Mutations in a helical minibinder against MraZ

The target is MraZ, a bacterial transcriptional regulator, here from a member of the candidate phyla. The binding site is a patch of strands, with loops on one side and an acidic helix on the other. Every structure and every effect on binding described here is computed, and none has been measured.

Target sequence: MRASGLWITMYMKWENVDKPVDSVDNFKYMLIGEYLHTIDQKNRVSVPSKFRKDLGKIVVLTRGLDKCLFLYPLAHWKELAEKLAKLPWGKAEHRSFIRAMIAGATDIEVDSLGRILLPDYLKVYARLSDTAQIVGLYNRVEIWNPELWARYSEVTKDNIEMIAEKLGELGLY

Starting binder, 74 residues: SEEEIARLDAEWNAEIDAYNEEYNRIQQLKRAGPEEEREKYRQQQDEILRQIRRAGAAYRKAKARLEEELRRAQ

Modelled complex:
Amino acid sequence: MRASGLWITMYMKWENVDKPVDSVDNFKYMLIGEYLHTIDQKNRVSVPSKFRKDLGKIVVLTRGLDKCLFLYPLAHWKELAEKLAKLPWGKAEHRSFIRAMIAGATDIEVDSLGRILLPDYLKVYARLSDTAQIVGLYNRVEIWNPELWARYSEVTKDNIEMIAEKLGELGLY
Amino acid sequence: SEEEIARLDAEWNAEIDAYNEEYNRIQQLKRAGPEEEREKYRQQQDEILRQIRRAGAAYRKAKARLEEELRRAQ
Repeated sequence: MRASGLWITMYMKWENVDKPVDSVDNFKYMLIGEYLHTIDQKNRVSVPSKFRKDLGKIVVLTRGLDKCLFLYPLAHWKELAEKLAKLPWGKAEHRSFIRAMIAGATDIEVDSLGRILLPDYLKVYARLSDTAQIVGLYNRVEIWNPELWARYSEVTKDNIEMIAEKLGELGLY
Repeated sequence: SEEEIARLDAEWNAEIDAYNEEYNRIQQLKRAGPEEEREKYRQQQDEILRQIRRAGAAYRKAKARLEEELRRAQ
């Protein structure tokens, strides 16, 4: 995963807003695991069965960081969007990033077979075609191009000391 | 024909499902196994992704040809 200084800064701000609070909410969602799933000819992808209870029947899909998609339970998205809308983003490109994530969000029904429709603009943004890497991050799901996810994992492994230092600076490590 | 396209789609769906199942099986082994074997499993998963890419390209090419033949017959 190659990230510019701007994207690293936005990633750290997004993670601060989206992290669980120190309360009962820390145990509200258990979206954990990595799965490779098919995107069918109608642009639908199955949600892993392990995730379906916590995601519920209506989910929110939006642009994520690093050319992935973020998928949220509806209630969690509403809380997050309110927090993001109140943050004082100082630079114009930071405000444009927030607008793209919030304005680009769409609510999607999970069908009776546990599938969601990927809107074309999000599929293009994330460079998805035949398969998607579905990654649980406790309180959200990320949907990745599988080859990009593989490269992200290699870069993250190589940079683990830098990432741990930044988490320590934020009080998370 | 439309029947040929449907058969091609069904064969692709079965092929991609088999690749996904093997990838996910390896992911479980990688999570549960010793760290020294994780690079081996990662390389196997990378090969599966390459196979998916090549098979998907072949599928799309074959499907486009059949769709053109169908349009010309109409």

In the starting model, the binder's first helix lies along the target's strand residues Glu34 to Thr38, while its second helix meets Thr131 and the target helix carrying Pro146, Glu147 and Glu154. Both reach the target's loop residues Gln41 and Asp130. Each round mutates the binder and is compared with the baseline, the best design up to that point.

Round 1 tests Q43R, at a second-helix glutamine with no lasting contact to the target. Predicted binding is essentially unchanged. The arginine finds no partner either, so the added charge probably has little to act on. The starting design remains the baseline.

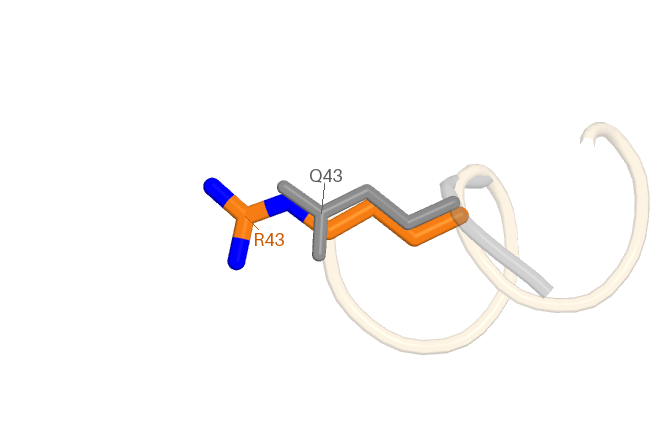
Q43R, with no target residue near enough to draw; close-ups show the old side chain in gray, the new one in orange and target residues in blue. The close-ups each come from a single predicted structure, whose polar contacts are dashed; the text follows the consensus of the predictions, so the two can differ.

Round 2 makes I16S in the first helix, where the isoleucine rests against the target's Thr38 and Thr131. The variant is a far poorer predicted binder. Ser16 hydrogen-bonds to Thr38 but no longer covers Thr131, and the binder's Asp17 loses its own bond to Thr38. The binder's Leu49 and Arg53 gain some packing, but this and a small hydroxyl apparently cannot replace the isoleucine's nonpolar surface.

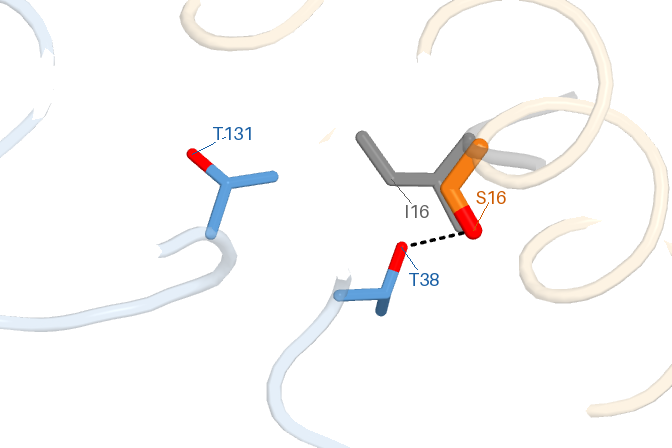
I16S beside the target's Thr38 and Thr131.

Round 3 combines I16Q/E22A/I48K. Of the old residues, only Ile16 touches the target consistently, at Thr38 and Thr131. The design ranks far worse, and the model cannot place it with confidence. A polar glutamine at position 16 is a plausible cause, although its effect cannot be separated from the other two mutations.

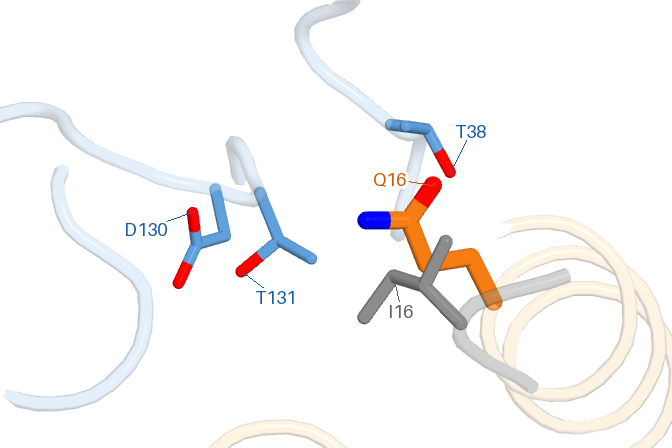
I16Q laid onto the baseline pose, with the target's Thr38, Asp130 and Thr131.

In round 4, L49K replaces a second-helix leucine that leans on the target's Pro146 and Glu147. Predicted binding is much weaker, with no reliable binding geometry. A lysine might seem a good match for Glu147, but the result suggests that this spot needs nonpolar packing more than an opposite charge.

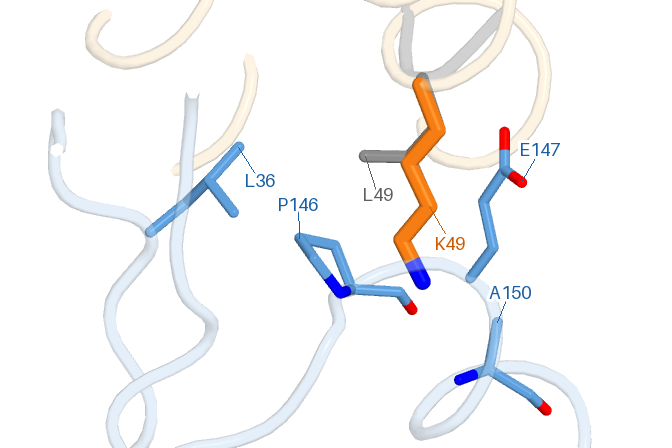
L49K laid onto the baseline pose, with the target's Leu36, Pro146, Glu147 and Ala150.

Round 5 tries I16M/D17E/R53Y. Ile16 contacts the target's two threonines, Asp17 hydrogen-bonds to Thr38, and Arg53 forms a salt bridge with Glu147. Together the mutations are expected to reduce affinity sharply. The complex is too uncertain to read contacts from, and with several interface positions altered, no single mutation can be blamed.

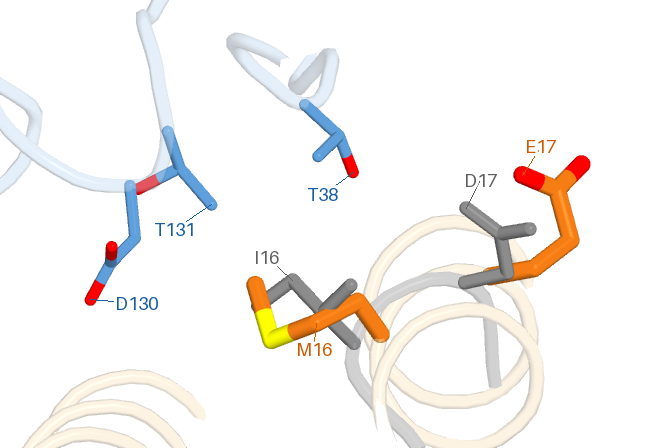
I16M and D17E near the target's Thr38, Asp130 and Thr131.

Round 6 introduces I52M, at a second-helix residue that sits against the target's Thr131. This ranks far worse and yields no trustworthy pose. Methionine is also hydrophobic, so the compact, branched shape of isoleucine may be what matters.

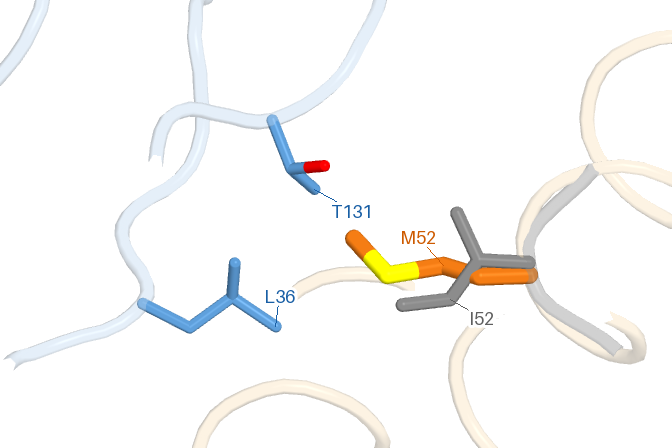
I52M laid onto the baseline pose, with the target's Leu36 and Thr131.

Round 7 reverses a charge with R31E, where the first-helix arginine only grazes the target's Gly33. The variant ranks about level with the baseline and is not kept. Glu31 lies near the like-charged Glu34 of the target, but at this edge of the site any repulsion is probably screened by water.

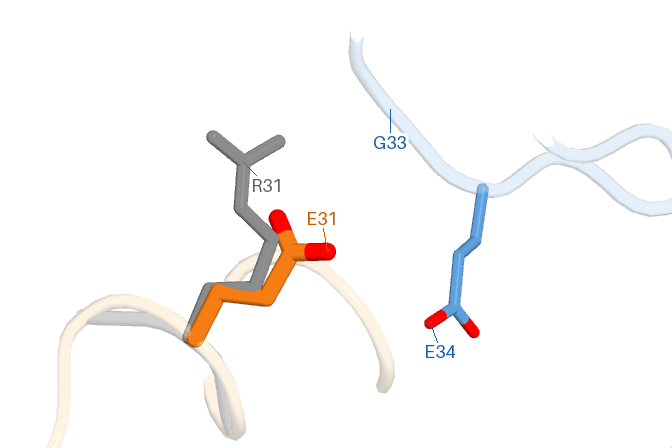
R31E near the target's Gly33 and Glu34.

Round 8 puts L49H at the leucine that contacts the target's Pro146 and Glu147. The result is a poorer predicted binder. It docks in a different pose, with His49 against the target's Leu36. As with lysine, a more polar side chain seems unable to hold leucine's place on the target helix.

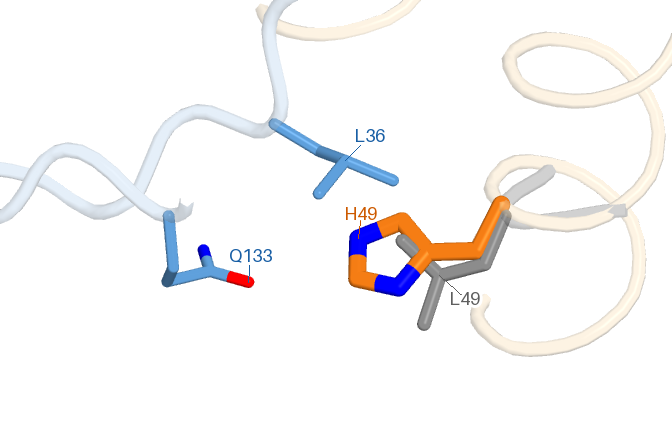
L49H with the old binder laid onto the new pose, near the target's Leu36 and Gln133.

In round 9, N20S alters a first-helix asparagine that touches the target's Leu36 and His37 and hydrogen-bonds to Thr38. Predicted binding is stronger, and the variant becomes the baseline. Ser20 keeps only the Leu36 contact, while the binder's Ile16 now also reaches Asp130 and its Leu49 reaches Leu36. A smaller residue may let the helices settle more closely onto the target, outweighing the lost hydrogen bond.

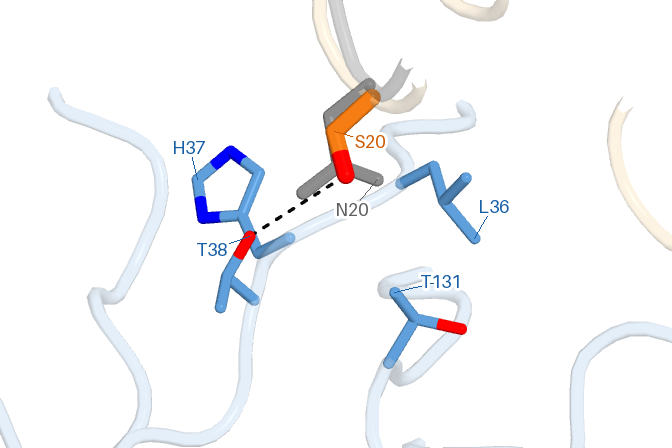
N20S with the target's Leu36, His37, Thr38 and Thr131.

Round 10 tests I52H, at the isoleucine next to the target's Thr131. It is expected to reduce affinity greatly, and no dependable pose emerges. A polar ring and a flexible methionine have both fared badly here, consistent with a close fit around isoleucine.

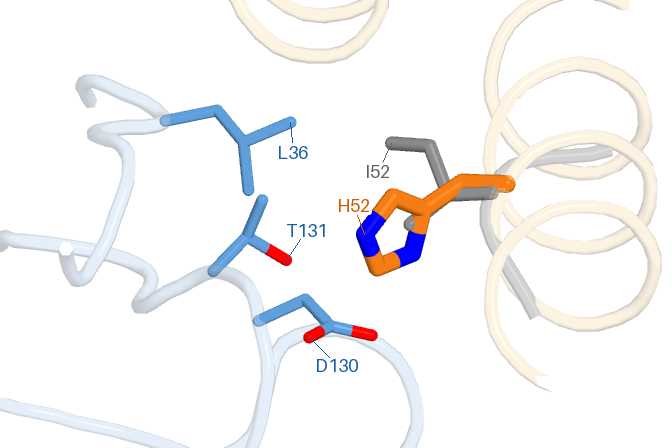
I52H laid onto the baseline pose, with the target's Leu36, Asp130 and Thr131.

Round 11 makes A18K/Y23F/I48A. The first-helix Tyr23 lies on the target's Leu36, whereas Ala18 and Ile48 have no regular contact. The combination is a much poorer predicted binder, and its placement is uncertain. Phenylalanine lacks the hydroxyl that bonds to the target's Gln133 in the starting model, but the other mutations could equally be responsible, perhaps by disturbing the binder's fold.

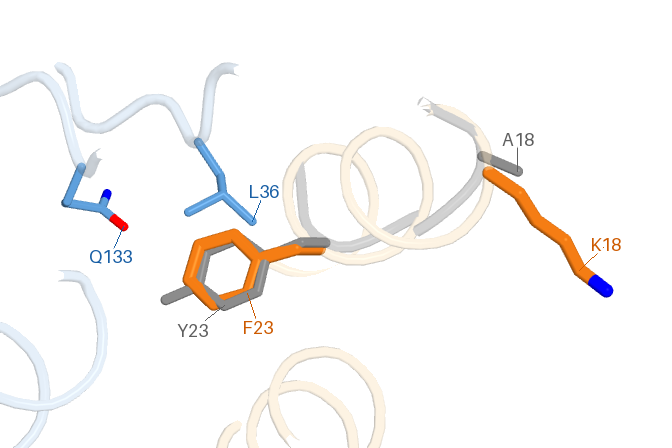
Y23F and A18K laid onto the baseline pose, with the target's Leu36 and Gln133.

Round 12 tries I16R, with the isoleucine now touching the target's Thr38, Asp130 and Thr131. The variant ranks worse. Arg16 touches the same residues, so the contacts alone do not explain the drop, though no salt bridge to Asp130 appears that might repay the cost of confining a charge.

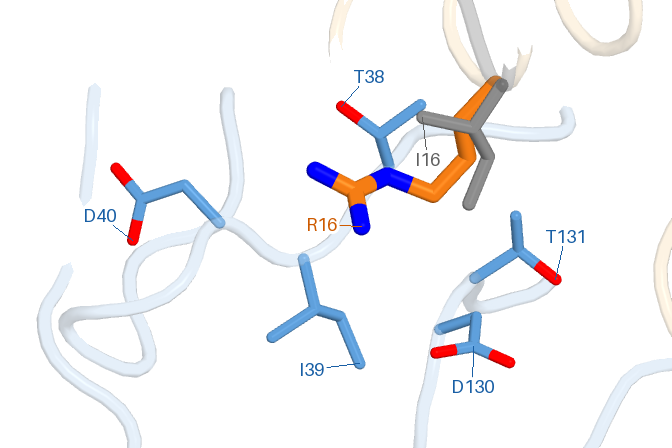
I16R among the target's Thr38, Ile39, Asp40, Asp130 and Thr131.

In round 13, D17Q replaces the first-helix aspartate that hydrogen-bonds to the target's Thr38. This is a better predicted binder and is carried forward alongside N20S. Gln17 only brushes Thr38, and the binder's Glu39 comes near the like-charged Glu154, so the contacts offer no clear reason. Removing a negative charge beside an acidic site may help, as may glutamine's greater preference for helices.

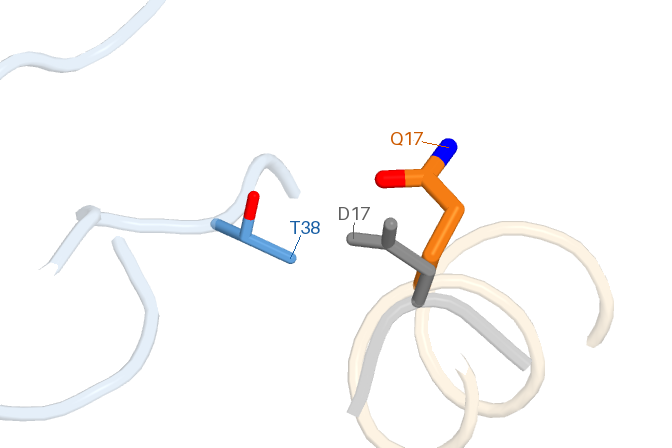
D17Q next to the target's Thr38.

Round 14 introduces I16F at the isoleucine nestled against the target's Thr38, Asp130 and Thr131. Predicted binding is far weaker, and the model settles on no convincing arrangement. The ring is probably too bulky, which suggests that this position depends on shape as well as hydrophobicity.

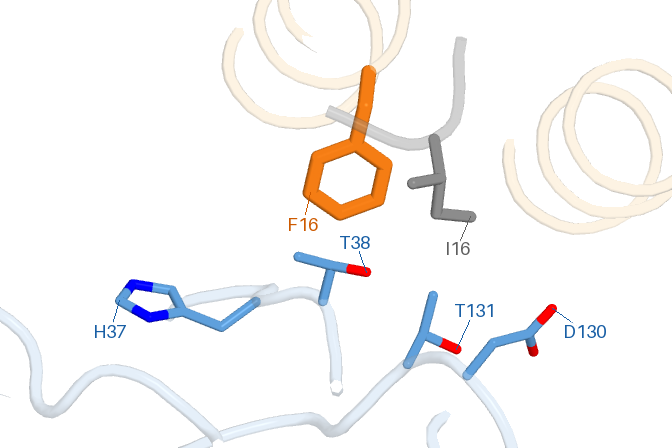
I16F with the target's His37, Thr38, Asp130 and Thr131.

Round 15 combines I16L/L49F/R53E. In the baseline, Ile16 contacts the target's Thr38, Asp130 and Thr131, Leu49 contacts Leu36, Pro146 and Glu147, and Arg53 pairs with Glu147. The design ranks worse. Leu16 and Phe49 retain those partners, but Glu53 makes no stable contact. The binder's Arg42 also loses its salt bridge to Glu154, and its Ile52 leaves Thr131. Weaker attraction to the acidic helix is a likely contributor, though R53E is not tested alone.

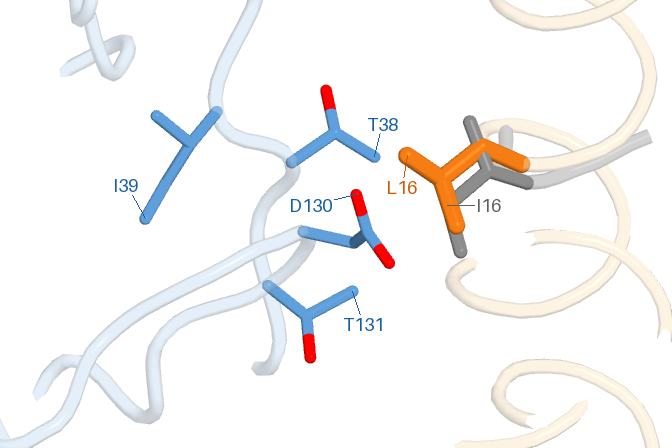
I16L near the target's Thr38, Ile39, Asp130 and Thr131.

Round 16 makes W12H/S20A/D46L. In the first helix, Trp12 rests on the target's Asp130 and Ser20 on Leu36, while in the second, Asp46 sits close to the like-charged Glu154. The set is expected to enhance affinity and becomes the baseline. His12 hydrogen-bonds to Asp130, Ala20 keeps the Leu36 contact, and Leu46 just reaches Ala150. The binder's Gln17 now touches and hydrogen-bonds to Thr38, and its Glu39 is no longer near Glu154, although Ile16 lets go of Thr131 and Leu49 of Leu36. New hydrogen bonds, less charge repulsion and a helix-favoring alanine could all contribute, and their shares are unknown.

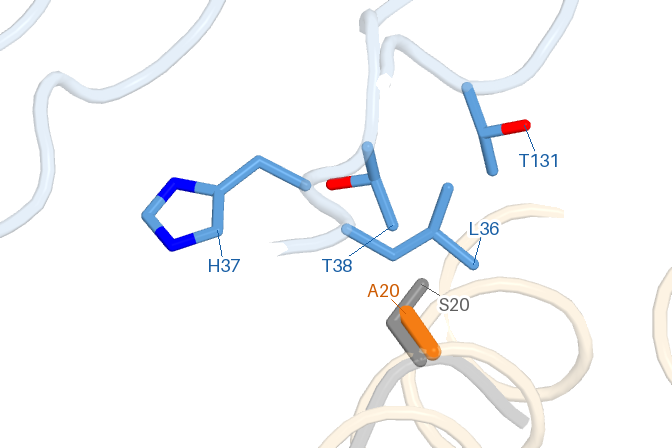
S20A with the target's Leu36, His37, Thr38 and Thr131.

Round 17 tests Q28A, at a first-helix glutamine that has no persistent partner on the target. Predicted binding stays about the same. Alanine makes no contact either, as suits a position outside the interface, and the baseline stands.

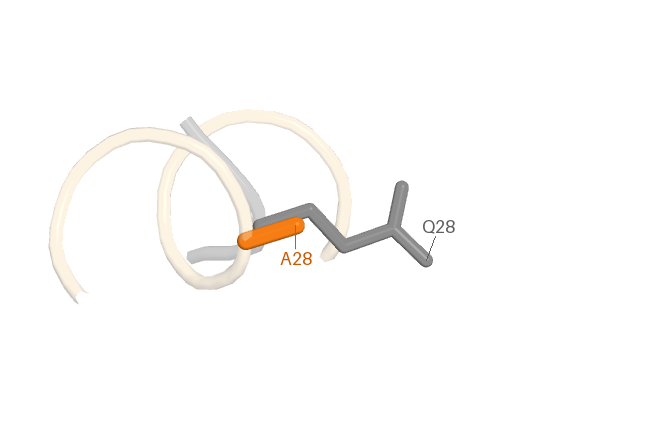
Q28A, with no target residue close enough to be shown.

The best design overall is that of round 16, which differs from the start by W12H/D17Q/N20A/D46L. It is a far better predicted binder than the starting design, and its interface is modelled with confidence.

Final binder: SEEEIARLDAEHNAEIQAYAEEYNRIQQLKRAGPEEEREKYRQQQLEILRQIRRAGAAYRKAKARLEEELRRAQ

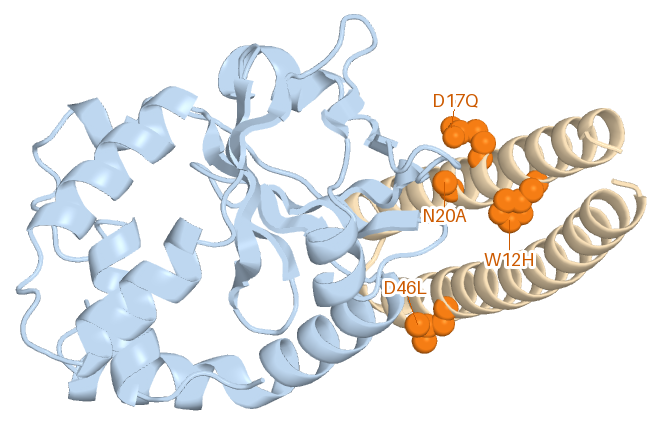
The final complex, with the target in pale blue, the binder in pale orange and side chains that differ from the start as orange spheres.

For this target, the predictions favor a core of closely fitted aliphatic side chains on the binder: Ile16 against Thr38 and Asp130, Leu49 against Pro146 and Glu147, and Ile52 against Thr131. Every variant altering one of these ranks worse, so polar or charged replacements are best avoided, and even hydrophobic ones, such as phenylalanine at 16 or methionine at 52, fare badly. Over the target's Leu36, the predictions favor a small residue, serine or alanine, at binder position 20, and at position 17 they prefer neutral glutamine to aspartate beside Thr38.

Around this core, the best model uses hydrogen-bonding side chains: the binder's His12 to Asp130, Asn13 and Tyr59 to Gln41, Tyr23 to Gln133, and Asn24 to the backbone of Leu36. The binder's Arg42, Arg53 and Arg60 pair with Glu154, Glu147 and Asp130, respectively. Keeping these arginines and avoiding acids opposite the target helix, as at positions 46 and 53, fits the predictions, although that evidence comes from combined mutations. Binder positions 28, 31 and 43 accept the substitutions tried with little predicted effect.